The target was excinuclease ABC subunit C, a bacterial DNA repair protein, and the binder was a nanobody, numbered sequentially along its chain. All structures and outcomes here were computed, and none was tested at the bench.

Target sequence: MFYVYILLCSDGHLYAGFTEDLRSRLAKHEQGEIRSTKTRLPVKLVFFEGYINKYDALRREKYFKTSKGKTSLRTMLIETLG

Starting nanobody: QVQLVESGGGLVQAGGSLRLSCAASGRTFSIDIMGWFRQAPGKEREFVAAINLNSGRTYYADSVKGRFTISRDNAKNTVYLQMNSLKPEDTAVYYCAASDKDRLSVLGGIYSYWGQGTQVTVSS

Computed backbone of the complex, before any changes:
Amino acid sequence: MFYVYILLCSDGHLYAGFTEDLRSRLAKHEQGEIRSTKTRLPVKLVFFEGYINKYDALRREKYFKTSKGKTSLRTMLIETLG
Amino acid sequence: QVQLVESGGGLVQAGGSLRLSCAASGRTFSIDIMGWFRQAPGKEREFVAAINLNSGRTYYADSVKGRFTISRDNAKNTVYLQMNSLKPEDTAVYYCAASDKDRLSVLGGIYSYWGQGTQVTVSS
């Protein structure tokens, strides 16, 4: 299973990531081992999707990194992000 | 709603210590992270420290590591900031902030609630 996940950072940034092991990857974020989020801790997982095919997951991660993808996330998560 | 009230600020000489407290009241059952920020005149608000109330994991800005310690009470509705070896550059208004696991705020990042602040002044 291939995961695309979204973190809300302490500064309001929405971080999109890809992993095969979501629990392990989230632990690394929280421990400050991921450079892109290290300066934005603590972070919270707000959304994830699972795909059987790796390239479907990677295409989805790429989409969520675009401004259109970020706008879609705010609509999808309207109750979570208030 | 959750309300946060800071206390313990004041005037202290360089090298001295202060202990800040932040008490949370209201619907506190869903608060999972509490922390401290500070803002000096003419500067942006900056992160100081945070604690996950459930796990006890702590987070510190590099500028305060080794000097400041964040802790929580057993009821998990009050956090403390022990500030040791204070320097003039630590002078700021210190704000308490809290994150709600059920309601987040993109504008405040993970922090949904903010206190009114307490002044800390470190004289040389």

The starting design sat over target loop residue P42 and strand residue K44. Binder I33 (CDR1), A50 and Y59 (CDR2) and I110 (CDR3) surrounded the proline, while binder D32 and S99 made polar contacts with the lysine. CDR2 also reached target E30 and Q31 in one helix, and CDR3 reached T80 and L81 in another. This design was the first reference, meaning the best so far, on which each mutant was built.

## Mutant 1: R103H and L104P

In CDR3, R103 grazed target T80, while L104 lay against target L8 and K44 and shared a backbone hydrogen bond with T80. According to the prediction, R103H with L104P made the binder far worse at holding the target. No reliable pose emerged, and neither mutation could be blamed individually.

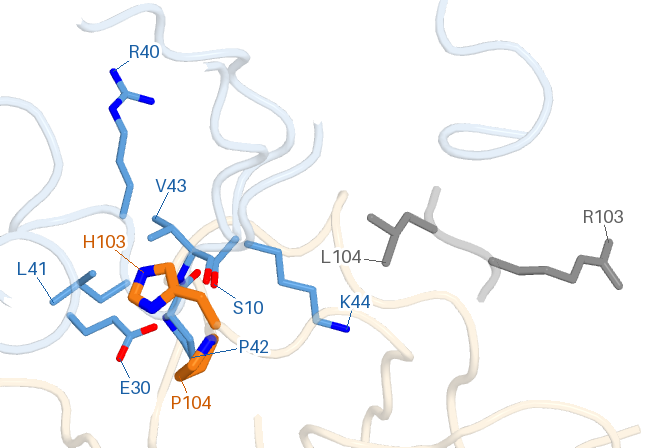
R103H and L104P laid onto the reference pose near target L41, P42 and K44, with old side chains gray, new ones orange and target residues blue. Each close-up shows one of several predicted models, with close polar atoms joined by dashes; the discussion ignores those that don't recur across predictions.

## Mutant 2: A50D

The methyl group of binder A50 rested on target P42. With A50D, binding was expected to fall sharply. The complex could not be modelled with confidence, probably because aspartate put extra bulk and a charge against the nonpolar proline ring.

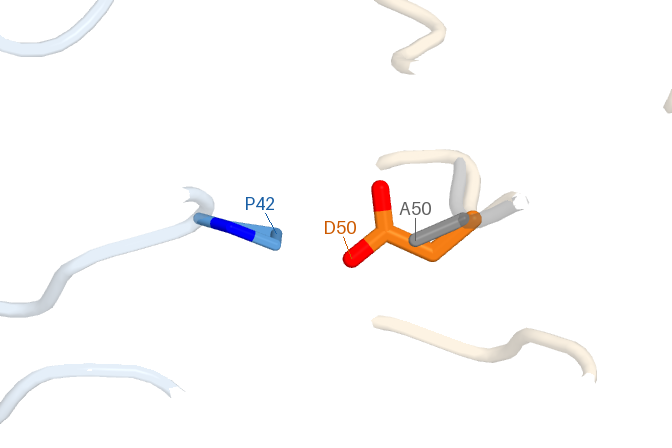
A50D laid onto the reference pose beside target P42.

## Mutant 3: Y59N and I110L

Binder Y59 covered target L41 and P42, and I110 touched target L8, S10, P42 and K44. Y59N with I110L yielded a much weaker predicted grip. The pose was uncertain. Both mutations altered the packing around P42, but this mutant could not separate their effects.

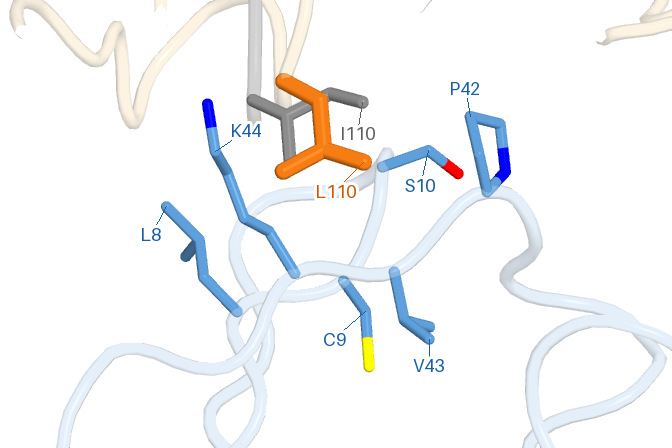
I110L among target L8, S10, P42 and K44.

## Mutant 4: R57Y and I110L

Binder R57 hydrogen-bonded to the backbone of target E30 and leaned on Q31, while I110 spanned target L8, S10, P42 and K44. The prediction rated R57Y with I110L about as good at holding the target as the reference, which stayed.

Y57 lay against E30 and Q31 and hydrogen-bonded to Q31, while binder Y59 took up a bond to the E30 backbone. L110 kept the isoleucine's contacts and added target C9, and binder I33 reached K44. The new contacts seemed to replace the old without improving on them.

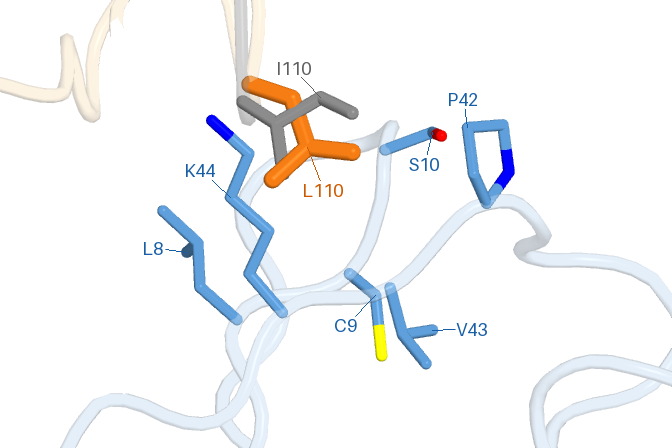
I110L beside target L8, C9, S10, P42 and K44.

## Mutant 5: R57I and Y59G

These CDR2 mutations replaced the arginine facing target E30 and Q31 and the tyrosine covering L41 and P42. Binding was expected to drop steeply, and no dependable pose was found. Isoleucine cannot hydrogen-bond through its side chain and glycine offers almost no packing surface, so either may have contributed.

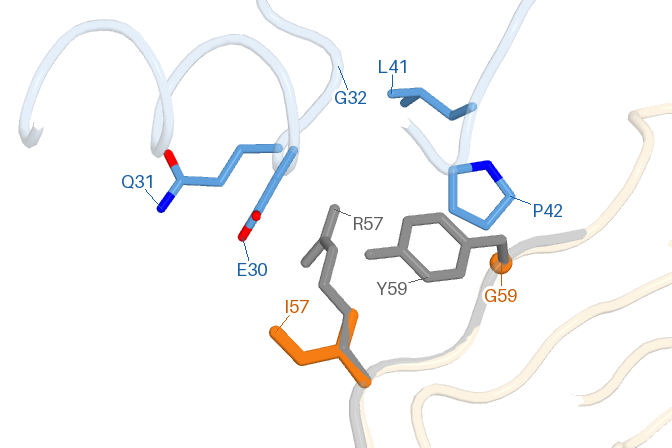
R57I and Y59G laid onto the reference pose near target E30, Q31, L41 and P42.

## Mutant 6: Y59N

Here Y59N alone replaced the binder's ring over target L41 and P42. It gave a weaker predicted grip than the reference. N59 still touched L41 but lost P42, and the hydrogen bonds from binder R57 to target E30 and from binder L104 to target T80 disappeared. The tyrosine may therefore have helped seat the whole nanobody. The loss was milder than in mutant 3, suggesting that I110L had added to the damage there.

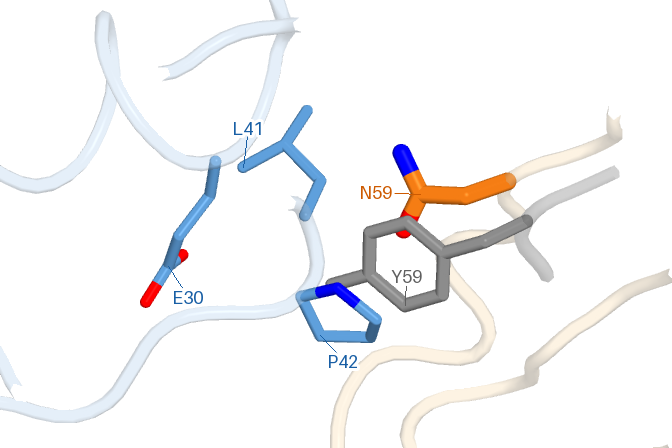
Y59N near target E30, L41 and P42.

## Mutant 7: Y59L

Y59L put a branched hydrophobic side chain where tyrosine had met target L41 and P42. According to the prediction, the binder became worse at holding the target. Its placement was unreliable, but the result suggested that hydrophobicity could not substitute for the reach and flat face of the ring.

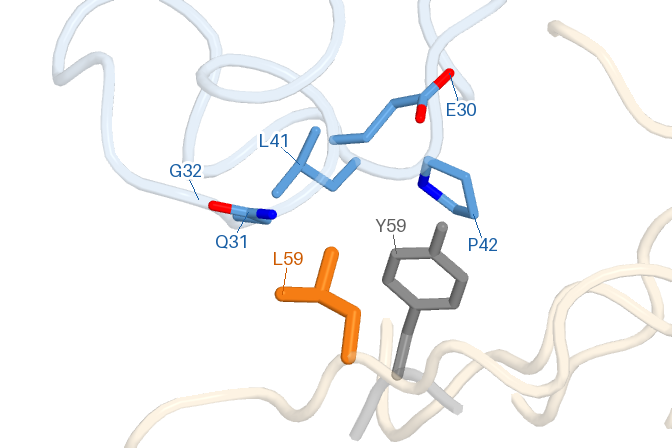
Y59L near target E30, Q31, L41 and P42.

## Mutant 8: S99G

Binder S99, in CDR3, hydrogen-bonded to target K44. With S99G, expected binding decreased greatly, and no convincing pose remained. Glycine removed the hydroxyl and may also have made the loop more flexible.

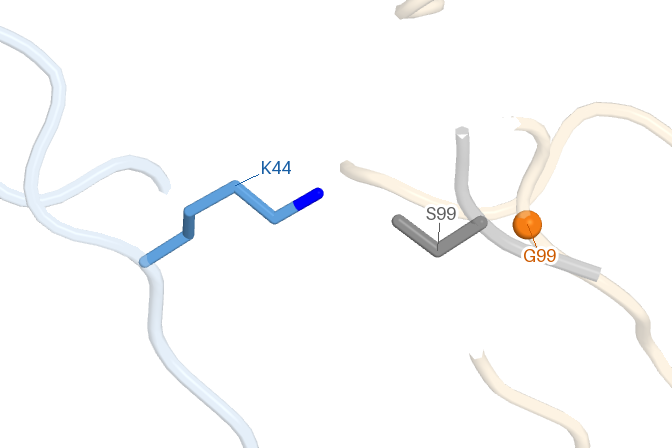
S99G beside target K44.

## Mutant 9: R57Y and R103I

Binder R57 contacted target E30 and Q31, whereas R103 only brushed T80. R57Y with R103I yielded a predicted grip about as firm as that of the reference, which was kept.

Y57 lay on Q31 and hydrogen-bonded to its backbone, and I103 still only brushed T80. Binder N52 and Y59 gained hydrogen bonds to target E30, and binder I33 reached K44. As in mutant 4, CDR2 apparently accommodated tyrosine by redistributing its hydrogen bonds.

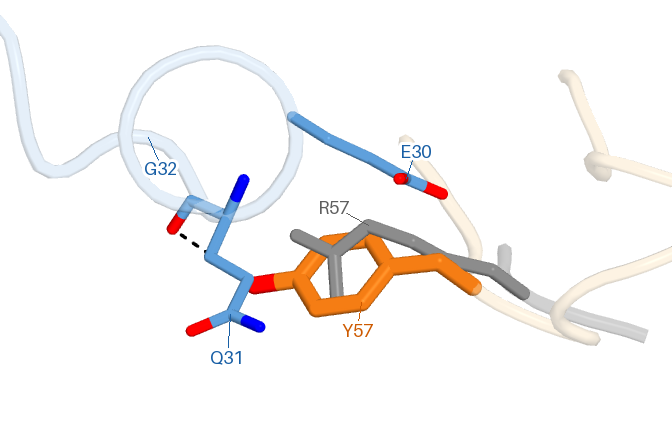
R57Y beside target E30, Q31 and G32.

## Mutant 10: D32E and S99E

Binder D32 formed a salt bridge with target K44, and S99 hydrogen-bonded to the same lysine. The prediction made D32E with S99E far worse at holding the target, with no trustworthy pose. Although glutamate complements lysine in charge, the longer side chains may have crowded the site or repelled each other.

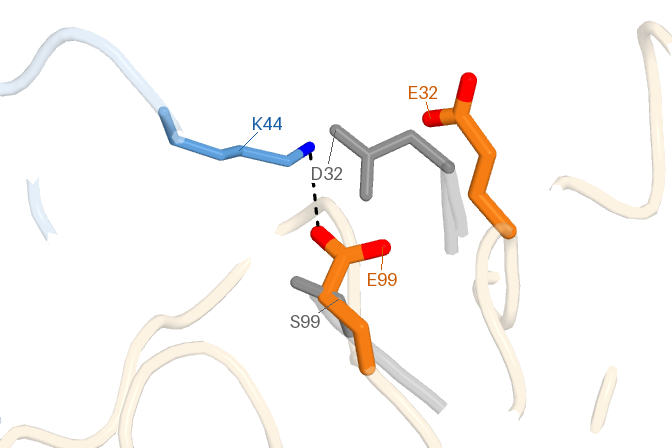
D32E and S99E around target K44.

## Mutant 11: D102H

Binder D102, in CDR3, had no lasting contact with the target. With D102H, binding was expected to increase, and this mutant became the reference. H102 only grazed target T80, while binder I33 gained packing on K44. These contacts explained little, since the I33 contact had also appeared in mutants that stayed level. Removing a negative charge near target E79 may have helped.

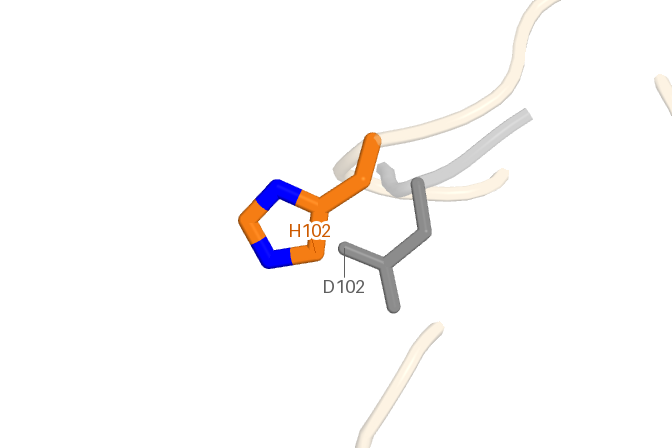
D102H, with no target residue close enough to be drawn.

## Mutant 12: S99T

S99T added a methyl group to the binder serine that hydrogen-bonded to target K44. The predicted grip was less firm than that of the D102H reference. T99 pressed against K44 but lost the hydrogen bond, perhaps because the branch turned its hydroxyl away.

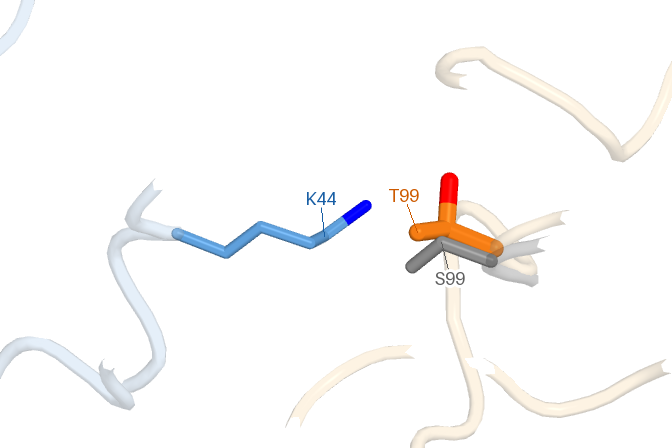
S99T beside target K44.

## Mutant 13: A50M and R103N

Binder A50 rested on target P42, and in this reference R103 formed a salt bridge with target E79. According to the prediction, A50M with R103N left the binder much worse at holding the target. No pose was well supported. Crowding at the proline and loss of the charge pair were both plausible causes.

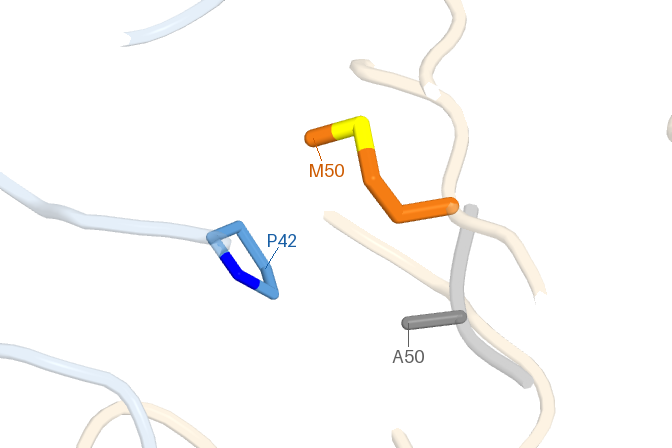
A50M beside target P42.

## Mutant 14: V106I and Y111S

In CDR3, V106 lay against target L81, and Y111 lightly touched target S10 and P42. With V106I and Y111S together, binding was expected to fall heavily. The pose was unresolved, leaving the cause open, though losing the tyrosine might have removed support for the loop's shape.

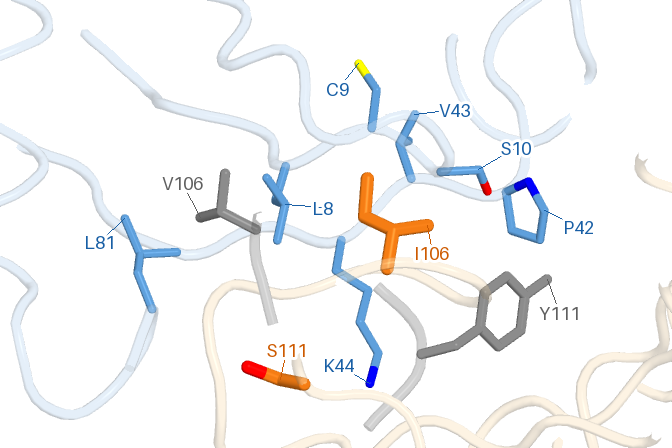
V106I and Y111S laid onto the reference pose near target S10, P42 and L81.

## Mutant 15: F29D and L104P

Binder F29, in CDR1, made no persistent target contact. L104 lay against target L8, K44 and T80, with a backbone hydrogen bond to T80. F29D with L104P yielded a far firmer predicted grip, and both were carried forward with D102H as the new reference.

D29 made no steady contact either. P104 kept the leucine's packing but, lacking an amide hydrogen, lost the backbone bond. Binder S105 replaced V106 against target L81, and binder I110 let go of P42 and K44. Proline may have stiffened CDR3 in a favorable shape, but neither mutation was tested alone. Its presence in mutant 1 showed that its value depended on context.

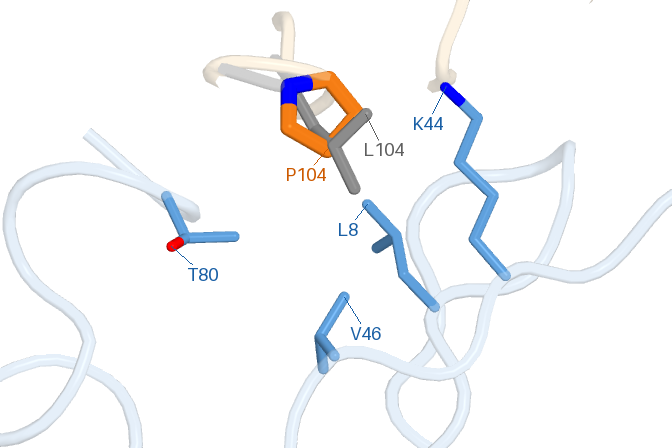
L104P among target L8, K44, V46 and T80.

## Mutant 16: A50M

A50M alone lengthened the small binder side chain resting on target P42. The prediction rated it far worse at holding the target. M50 touched P42, as did binder F47, I110 and Y111, but binder I33 and Y59 lost the proline and I33 also lost K44. Methionine seemed to push the proline away from its former partners, consistent with a site sized for alanine.

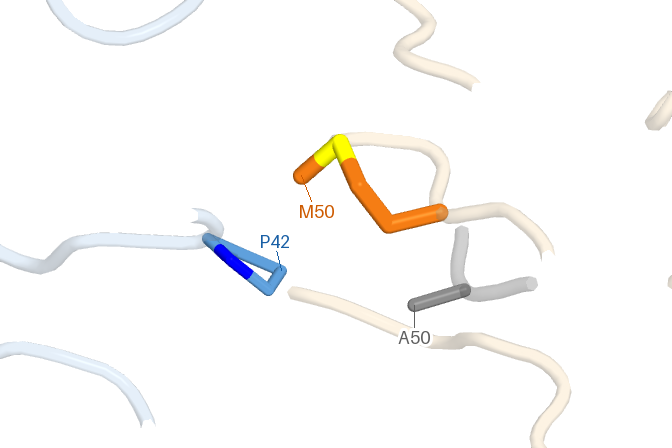
A50M against target P42.

## Mutant 17: R103L

R103L replaced the binder arginine paired with target E79. Binding was expected to decrease sharply. L103 found no stable partner, and the return of binder I110 to target P42 and K44 did not compensate. Losing the salt bridge was the likely cause. That would also explain why R103I was tolerated in mutant 9, whose reference lacked the bridge.

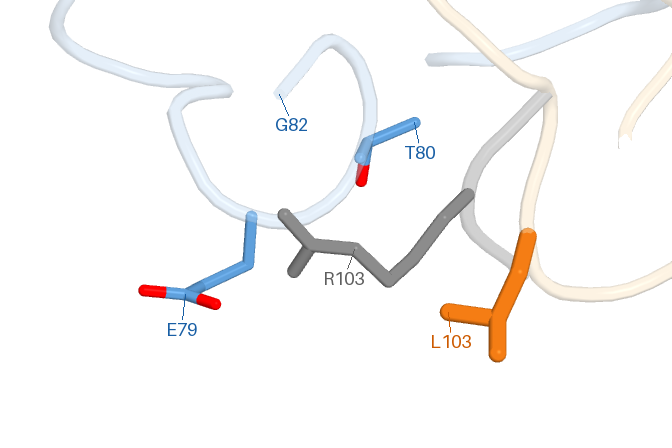
R103L near target E79, T80 and G82.

## Mutant 18: Y59R and G108D

Binder Y59 covered target L41 and P42, while G108 in CDR3 skimmed target S10, D11 and G12. Y59R with G108D gave a much weaker predicted grip and no credible pose. Arginine removed the aromatic ring, and aspartate brought a like charge near D11, so either could have been responsible.

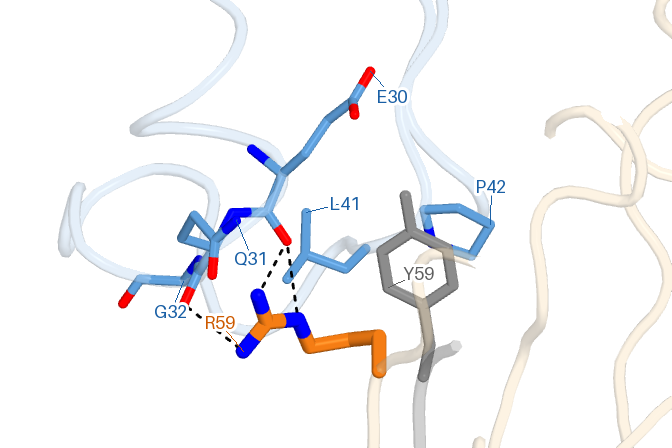
Y59R near target E30, Q31, L41 and P42.

## The final design and the target's preferences

The overall best was mutant 15, carrying F29D, D102H and L104P. Its interface was modelled confidently, and it was predicted to bind far better than the start.

Final nanobody: QVQLVESGGGLVQAGGSLRLSCAASGRTDSIDIMGWFRQAPGKEREFVAAINLNSGRTYYADSVKGRFTISRDNAKNTVYLQMNSLKPEDTAVYYCAASDKHRPSVLGGIYSYWGQGTQVTVSS

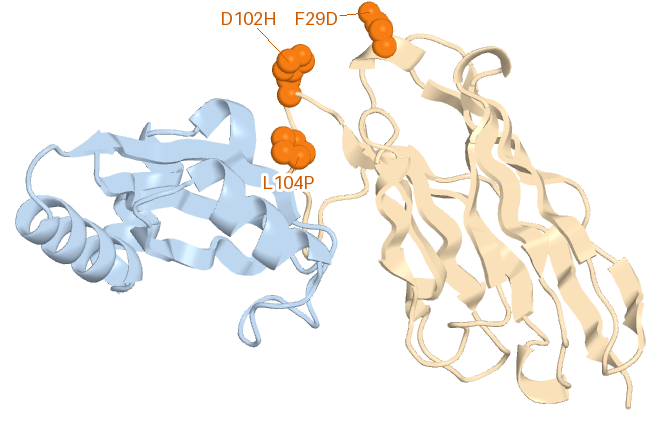
The final complex, with the target pale blue, the binder pale orange and side chains that differ from the start as orange spheres.

The predictions favored a close nonpolar fit around target L41 and P42, supplied by binder I33, a small A50 and an aromatic Y59. At target K44 they favored short polar partners, binder D32 and S99, joined in the final design by the D100 backbone. Along CDR3, they favored a positive R103 opposite target E79, with P104 against L8, K44 and T80, S105 against L81, and I110 against L8 and S10. Histidine was preferred to aspartate at binder position 102, while D29 and P104 were supported only as a pair. Binder position 57, facing target Q31, accepted arginine or tyrosine in the starting background.

The changes to avoid, by these predictions, were bulk or charge at binder position 50, loss of the ring at 59, replacement of serine 99, and removal of the charge at 103 once it paired with target E79.